# Side-chain changes in a minibinder against ribosome-binding factor A

This site on bacterial ribosome-binding factor A mixes exposed hydrophobic side chains with charged and polar groups across helices, strands and loops. The chemical problem for a 69-residue helical minibinder was to cover the greasy patches without leaving buried polar groups unpaired.

Target sequence: MSQARASRVADQIQRELALIFQREMKDPRLGLATVSAVEVSSDLQNAKVFMTFLGKDEQEEIDEALEVVRGAAGFLRSQLAKEIRMRSVPSLRFFYDKSIQEGQRMSSLIDEAVSADKKNNS

Starting binder: SVAVEKALEIIAEWGKKISRKISKNARLTLEAGLSEEQVIEYIRSQAEEFAREVDKFLDRVLEKIREAQ

The predicted pose of the binder on its target:
């Protein structure tokens, strides 16, 4: 299944981008830039790259850092192409990683459990 | 209570996923040549943010318990 290959490519991109950021991206607006996760499309043409920026706590600072990274997307893809043996390296799109906030979505499961319990205790 | 039991299940799975992500990313950060101090700072920052999010989640669980009374 192509899902396994997309996952392997995603892991490889994450590893290589971590090295490239350390070697090539010296802009102080980035703080400590970390590639938190990579998701590669099943056709292997697009990669979503999720970032965190240690030392950047305000939204304006995060937006600025993300814009620096996005402005370098072509350069980063070019650097990635030197390291990955693929005929076509995925195009890169960069996002801030909000996965820690994912638990907020799970509160609806509490609603369901509470509703069920309330009906049983009428 | 059912709400507390469900909250514990959610926190356990959520914490497991976050811990795995933090561990993988910390390892990659160290392999990329960042200092041990920077790796520890990354871990601490993520752990502190996760703790704040759990606190918010627990506040919501308490609200739902009070509304059911």
């Amino acid at each position: 299944m192509s899902q396994a290959r997309a996952s392997r490519v995603a892991d490889q991109i994450q590893r290589e981008l971590a090295l490239i950021f350390q070697r090539e991206m010296k802009d102080p607006r980035l703080g400590l830039a970390t590639v938190s996760a990579v998701e590669v499309s099943s056709d292997l043409q697009n990669a979503k790259v999720f970032m965190t920026f240690l030392g950047k706590d305000e939204q304006e600072e995060i937006d600025e850092a993300l814009e620096v990274v996005r402005g370098a997307a072509g350069f980063l893809r070019s650097q990635l192409a030197k390291e990955i043996r693929m005929r076509s390296v995925p195009s890169l799109r960069f996002f801030y990683d909000k996965s820690i906030q994912e638990g907020q979505r799970m509160s609806s499961l509490i609603d369901e459990a509470v509703s069920a319990d309330k009906k049983n205790n009428s | 209570s059912v709400a507390v039991e469900k909250a514990l299940e959610i926190i356990a799975e959520w914490g497991k996923k976050i811990s795995r992500k933090i561990s993988k990313n910390a390892r990659l950060t160290l392999e990329a040549g960042l200092s041990e101090e920077q790796v520890i700072e990354y871990i601490r920052s993520q752990a502190e943010e996760f703790a704040r999010e759990v606190d918010k989640f627990l506040d919501r669980v308490l609200e739902k318990i009070r509304e059911a009374q």

All structures and outcomes here were computed predictions, untested by experiment.

## Step 1: V2Y and T29Q

In the binder's first helix, V2 lay against target A113 and D117, while T29 grazed target T34. The predicted effect of the pair was strongly favorable for binding, and both changes were kept.

Y2 added target A116 and a backbone hydrogen bond to D117, while Q29 hydrogen-bonded to target T34. Either wider coverage or the amide's longer reach could have supplied the gain.

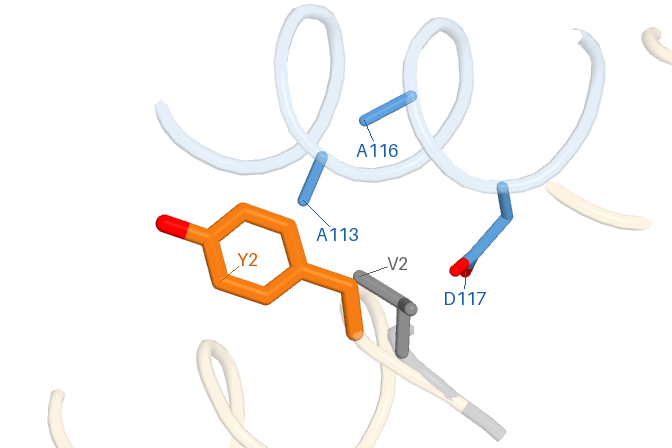
V2Y beside target A113, A116 and D117, with the old side chain gray, the new one orange and target residues blue. Each close-up shows one of several predicted models, with close polar atoms joined by dashes; the text goes by what most predictions agree on, which may be fewer bonds.

## Step 2: E31W and S45L

Binder E31 formed a salt bridge with target R15, and S45, in the second helix, brushed target L54. These changes were predicted to be detrimental to binding and were dropped.

W31 rested against target R15 and L19, and L45 against target L54. The added hydrophobic contact may not have repaid losing the salt bridge and binder N25's hydrogen bond to target S36.

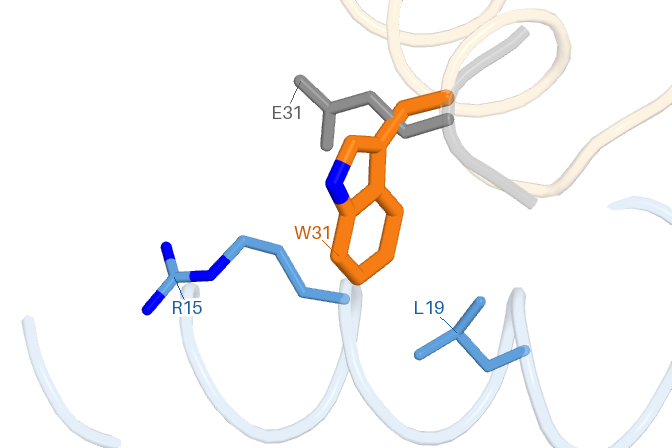
E31W beside target R15 and L19.

## Step 3: I18K

Midway along the first helix, binder I18 contacted target S99 and I100. With lysine there, predicted binding fell far below the best design so far, so isoleucine stayed.

The complex could not be modelled reliably, leaving the new contacts unknown. A charge was plausibly costly beside the target's hydrophobic I100.

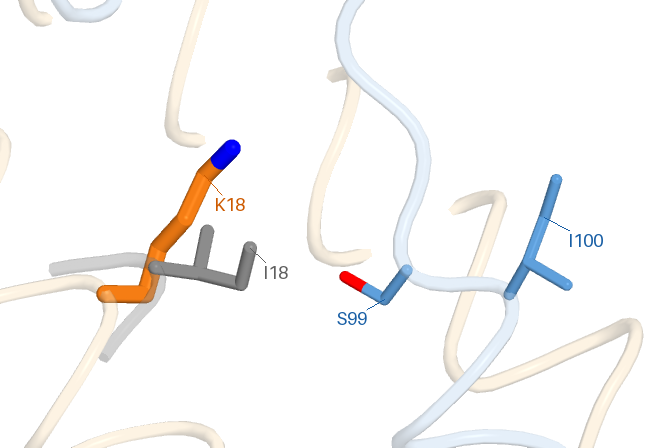
I18K beside target S99 and I100.

## Step 4: L34Y

L34, in the binder's connecting loop, touched target Q22 and L32. Per the model, tyrosine probably raised affinity, and it was carried forward.

Y34 retained both contacts and hydrogen-bonded to the backbone of target Q22. Its ring likely preserved the packing while offering a polar group that leucine lacked.

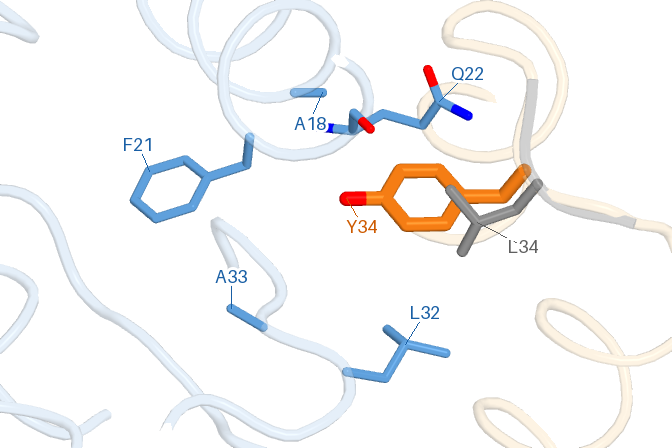
L34Y among target A18, F21, Q22, L32 and A33.

## Step 5: Y2L, W14H, F57M and K64Y

Binder Y2 covered target A113, A116 and D117, and W14 bonded to the target's I100 backbone. Binder F57 and K64 met target S107 and I110, with the lysine also pairing with D111. The predicted effect was about neutral, and the set was not adopted.

L2 made little contact, H14 kept the backbone bond, M57 met target M106 and I110, and Y64 moved to target V114. New contacts, including binder A7 against target I110, may have offset the losses.

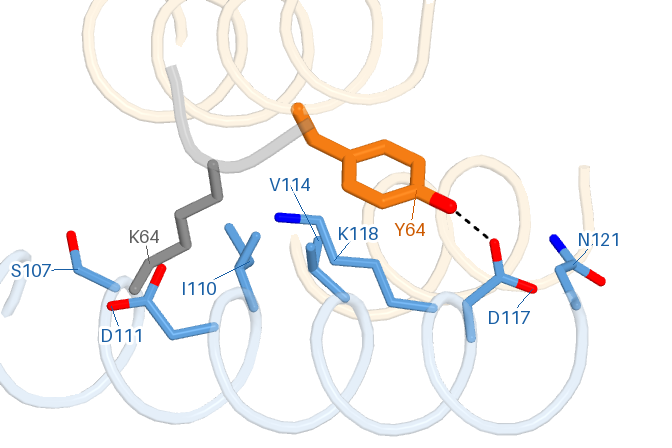
K64Y near target S107, I110, D111 and V114.

## Step 6: I10L, N25A, E41K and E49K

Binder I10 sat against target M106, L109 and I110, and N25 hydrogen-bonded to target Q14 and S36. In the second helix, E41 skimmed target L54, while E49 touched target I100 and bonded to Q101. Together the changes were predicted to benefit binding, and all were kept.

K49 formed a salt bridge with target D57, while L10 and K41 kept their predecessors' partners. A25 gave up the asparagine's hydrogen bonds. Better charge matching or fewer buried polar groups could explain the gain, but no change was isolated.

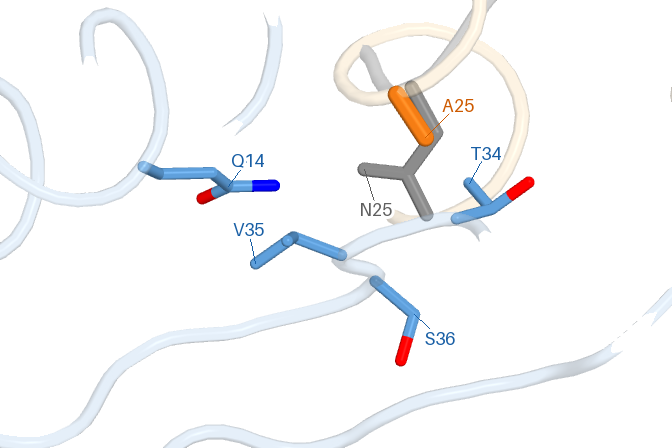
N25A beside target Q14, T34, V35 and S36.

## Step 7: L10N, S45V, R60Y and K64Y

Binder L10 covered target M106, L109 and I110, and S45 lay near target L54. Binder R60 bonded to the target's G103 backbone, and K64 paired with target D111. Modelled binding went down against the best design so far, and the set was discarded.

N10 retained only target M106. V45 met target L54, and Y60 and Y64 hydrogen-bonded to target D111 and D117, respectively. Losing hydrophobic coverage and a salt bridge may have outweighed these additions.

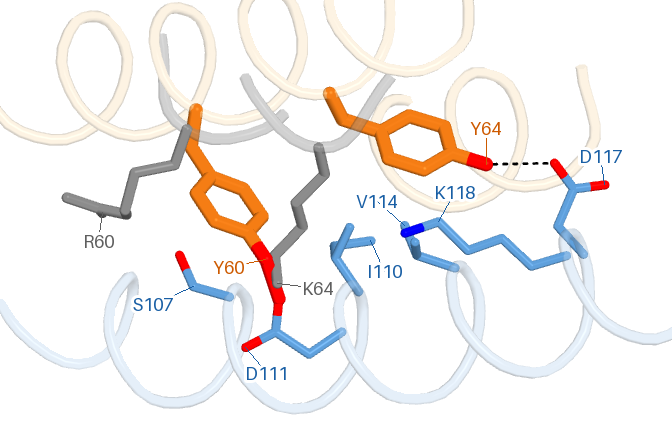
K64Y and R60Y near target I110, D111, V114 and D117, with the old binder overlaid on the new pose.

## Step 8: Y2H, A25N, A32Q and E53Q

Binder Y2 spanned target A113, A116, D117 and N120, and A25 sat loosely by target S36. Binder A32 nestled against target A18 and L19, and E53 against target I100 and Q101. According to the model, the changes probably lowered affinity greatly, and none was retained.

H2 lost target A116 and N120, N25 regained its hydrogen bonds, and Q53 kept the same neighbors. Q32 reached the target's R15 backbone but left A18, and binder Y34 lost its bond to target Q22. Glutamine may have been too large beside the loop, though its share was unresolved.

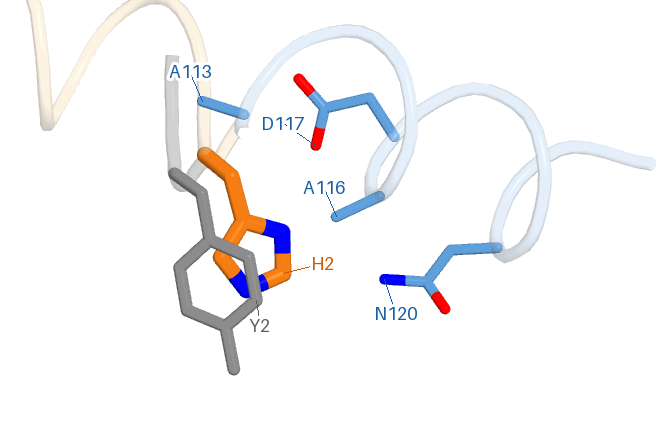
Y2H beside target A113, A116, D117 and N120.

## Step 9: K6L

Binder K6, in the first helix, leaned on target I110. The computed effect of leucine was roughly neutral, so lysine remained.

L6 touched the same residue, suggesting that either hydrocarbon chain sufficed and the charge mattered little.

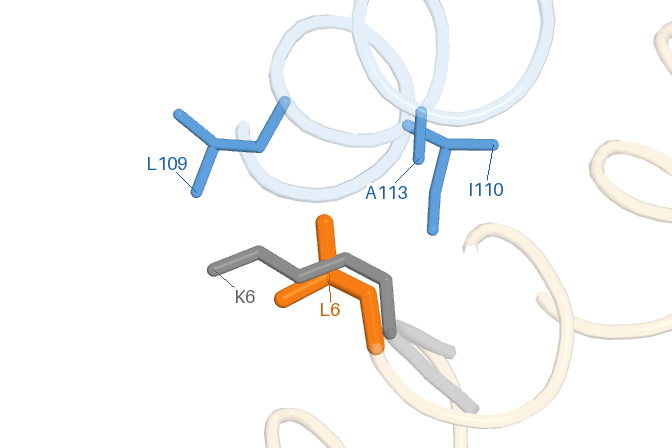
K6L beside target L109, I110 and A113.

## Step 10: A25L, L28I, Y42Q and A68V

Binder L28 contacted target Q14 and R15, and Y42 covered target T34. Binder A25 only brushed the target strand around S36, as A68 did target V114 and K118. The changes were predicted to be highly detrimental and were rejected.

L25 and V68 made closer contacts and I28 kept its partners, but Q42 scarcely reached target T34. Binder W14 and I18 both lost contacts with target S99. Extra bulk or the missing ring may have shifted the helices.

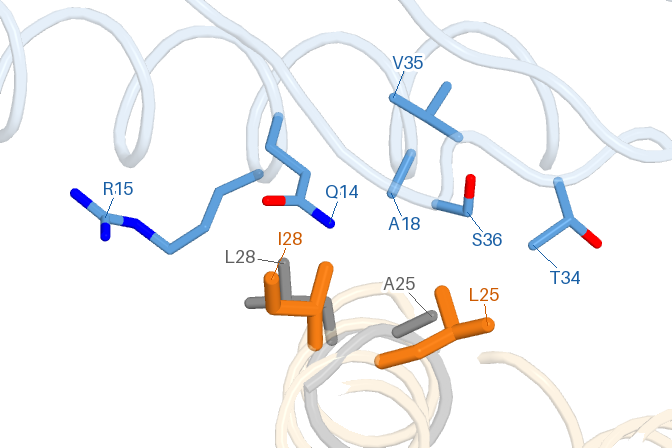
L28I and A25L near target Q14, R15, T34 and S36.

## Step 11: S1R, K6I, K24L and L28V

Binder S1 bonded to target D117, and K6 touched target I110. Binder K24 paired with target D11 and bonded to Q14, while L28 met target Q14 and R15. Predicted binding dropped sharply from the best design so far, which stood unchanged.

I6 added target A113 and V28 kept its neighbors, but R1 and L24 lost their positions' polar bonds, and binder Y2 lost much of its contact. The missing salt bridge was one plausible cause among several.

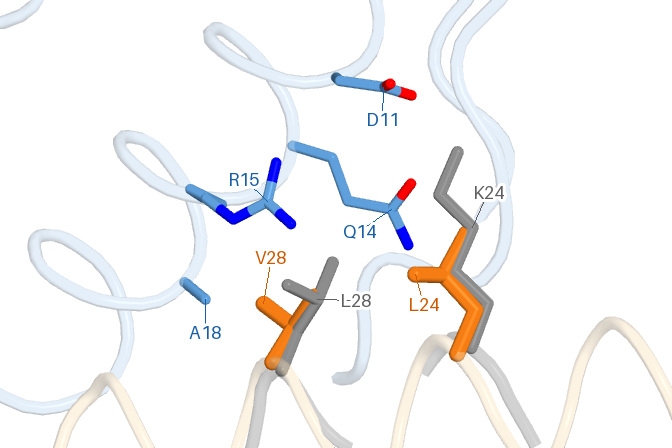
L28V and K24L beside target D11, Q14, R15 and A18.

## Step 12: W14F, I18H, A25Y and Q38I

Binder W14 bonded to the target's S99 backbone and, with I18, covered target I100. Binder A25 lay close to the target strand, and Q38 touched target L32. The model suggested a large loss of affinity, and the changes were set aside.

No dependable arrangement emerged. Removing tryptophan's hydrogen-bond donor, making position 18 more polar or crowding position 25 could each have contributed.

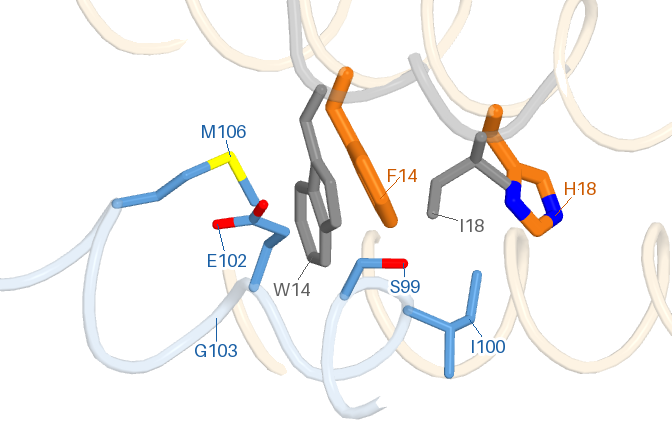
W14F and I18H near target S99, I100, E102, G103 and M106.

## Step 13: Y2R

Binder Y2 contacted target A113, A116, D117 and N120. Arginine's predicted effect was about neutral, and tyrosine was retained.

R2 kept target A116 and the backbone bond to D117, suggesting that the aromatic ring was dispensable.

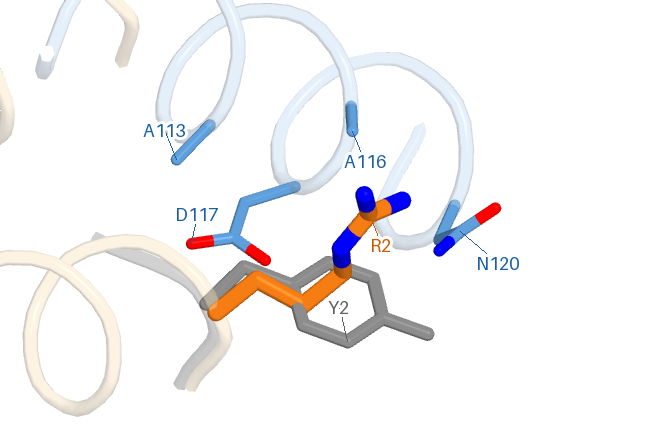
Y2R beside target A113, A116, D117 and N120.

## Step 14: Y2A, A25N, K49E and D55R

Binder Y2 lay along the target's last helix, A25 grazed target S36, and K49 paired with target D57. Binder D55 had no stable target partner. This combination was expected to harm binding and was not kept.

A2 lost target A116 and N120, N25 bonded to target Q14 and S36, and R55 remained unengaged. E49 traded the salt bridge for a bond to target Q101. Reversing part of step 6 may have surrendered its benefit.

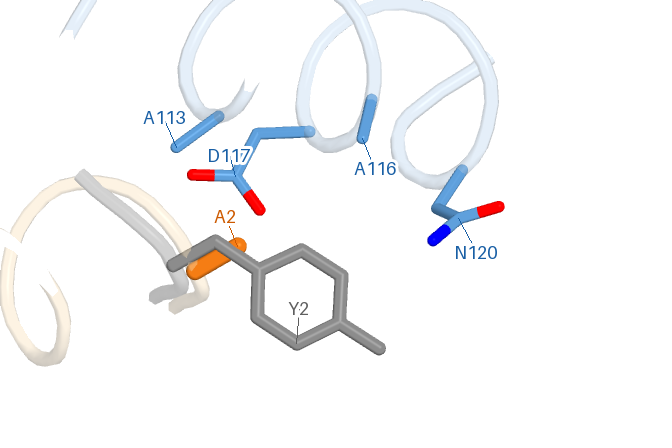
Y2A beside target A113, A116, D117 and N120.

## Step 15: Y2E

Binder Y2 sat against target A113, A116 and the acidic D117. With glutamate, computed binding stayed about level with the best design so far, so tyrosine remained.

E2 kept target A113 and the backbone bond to D117 despite the neighboring like charge. This tolerance suggested that the backbone mattered more than the side chain, and that T29Q may have contributed in step 1.

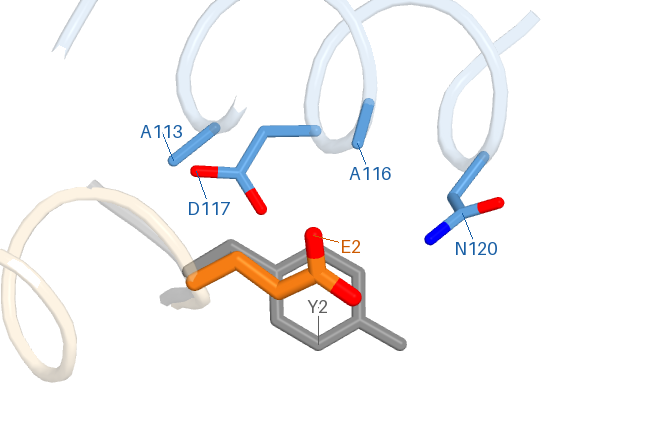
Y2E beside target A113, A116, D117 and N120.

## Step 16: A32G and Q46M

Binder A32 fitted against target A18 and L19, and Q46 touched target I100. In the model, the pair probably reduced affinity severely, and it was dropped.

G32 made only faint contact, M46 still met target I100, and binder Y34 lost its bond to target Q22. Glycine may have removed useful packing and loosened the helix end, although methionine's role was not separated.

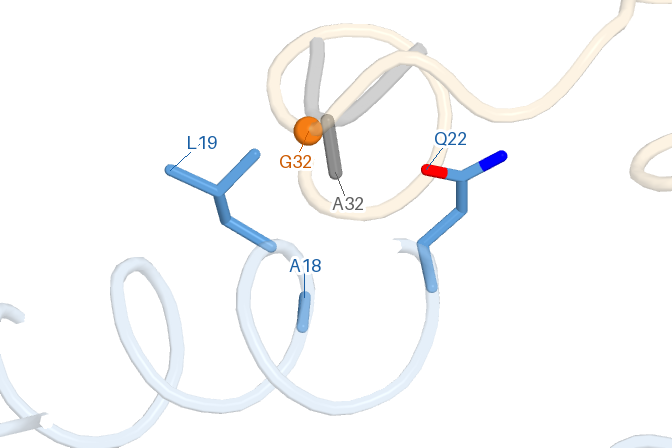
A32G beside target A18, L19 and Q22.

## The resulting design

The best design overall came from step 6 and carried V2Y, I10L, N25A, T29Q, L34Y, E41K and E49K. It was predicted to bind far better than the starting binder, with a confidently modelled interface.

Final binder: SYAVEKALELIAEWGKKISRKISKAARLQLEAGYSEEQVIKYIRSQAEKFAREVDKFLDRVLEKIREAQ

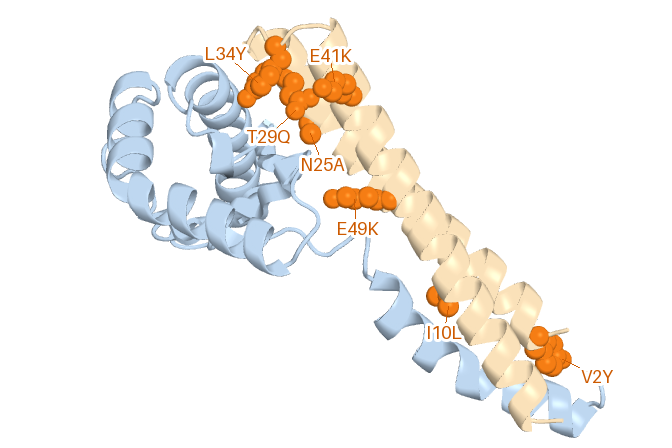
The final complex, with the target pale blue, the binder pale orange and side chains that differ from the start as orange spheres.

## What this target wants from a binder

The predictions favored a hydrophobic center, with binder L10, F57 and V61 around target I110, and binder W14 and I18 over target I100. The clearest single-change evidence supported keeping position 18 nonpolar and placing tyrosine at 34, where it could both pack and hydrogen-bond.

Around that center, the favored design paired binder K21, K24, K49 and K64 with target D97, D11, D57 and D111, respectively. Binder E31 met target R15, and binder Q29 bonded to target T34. Alanine was favored at binder positions 25 and 32, though only through grouped changes, while positions 2 and 6 tolerated different chemistry.

The predictions argued against lysine at binder position 18 and, less directly, against a polar residue at 10, bulk at 25, resizing 32, or trading the salt bridges at 24 and 31 for hydrophobic contact.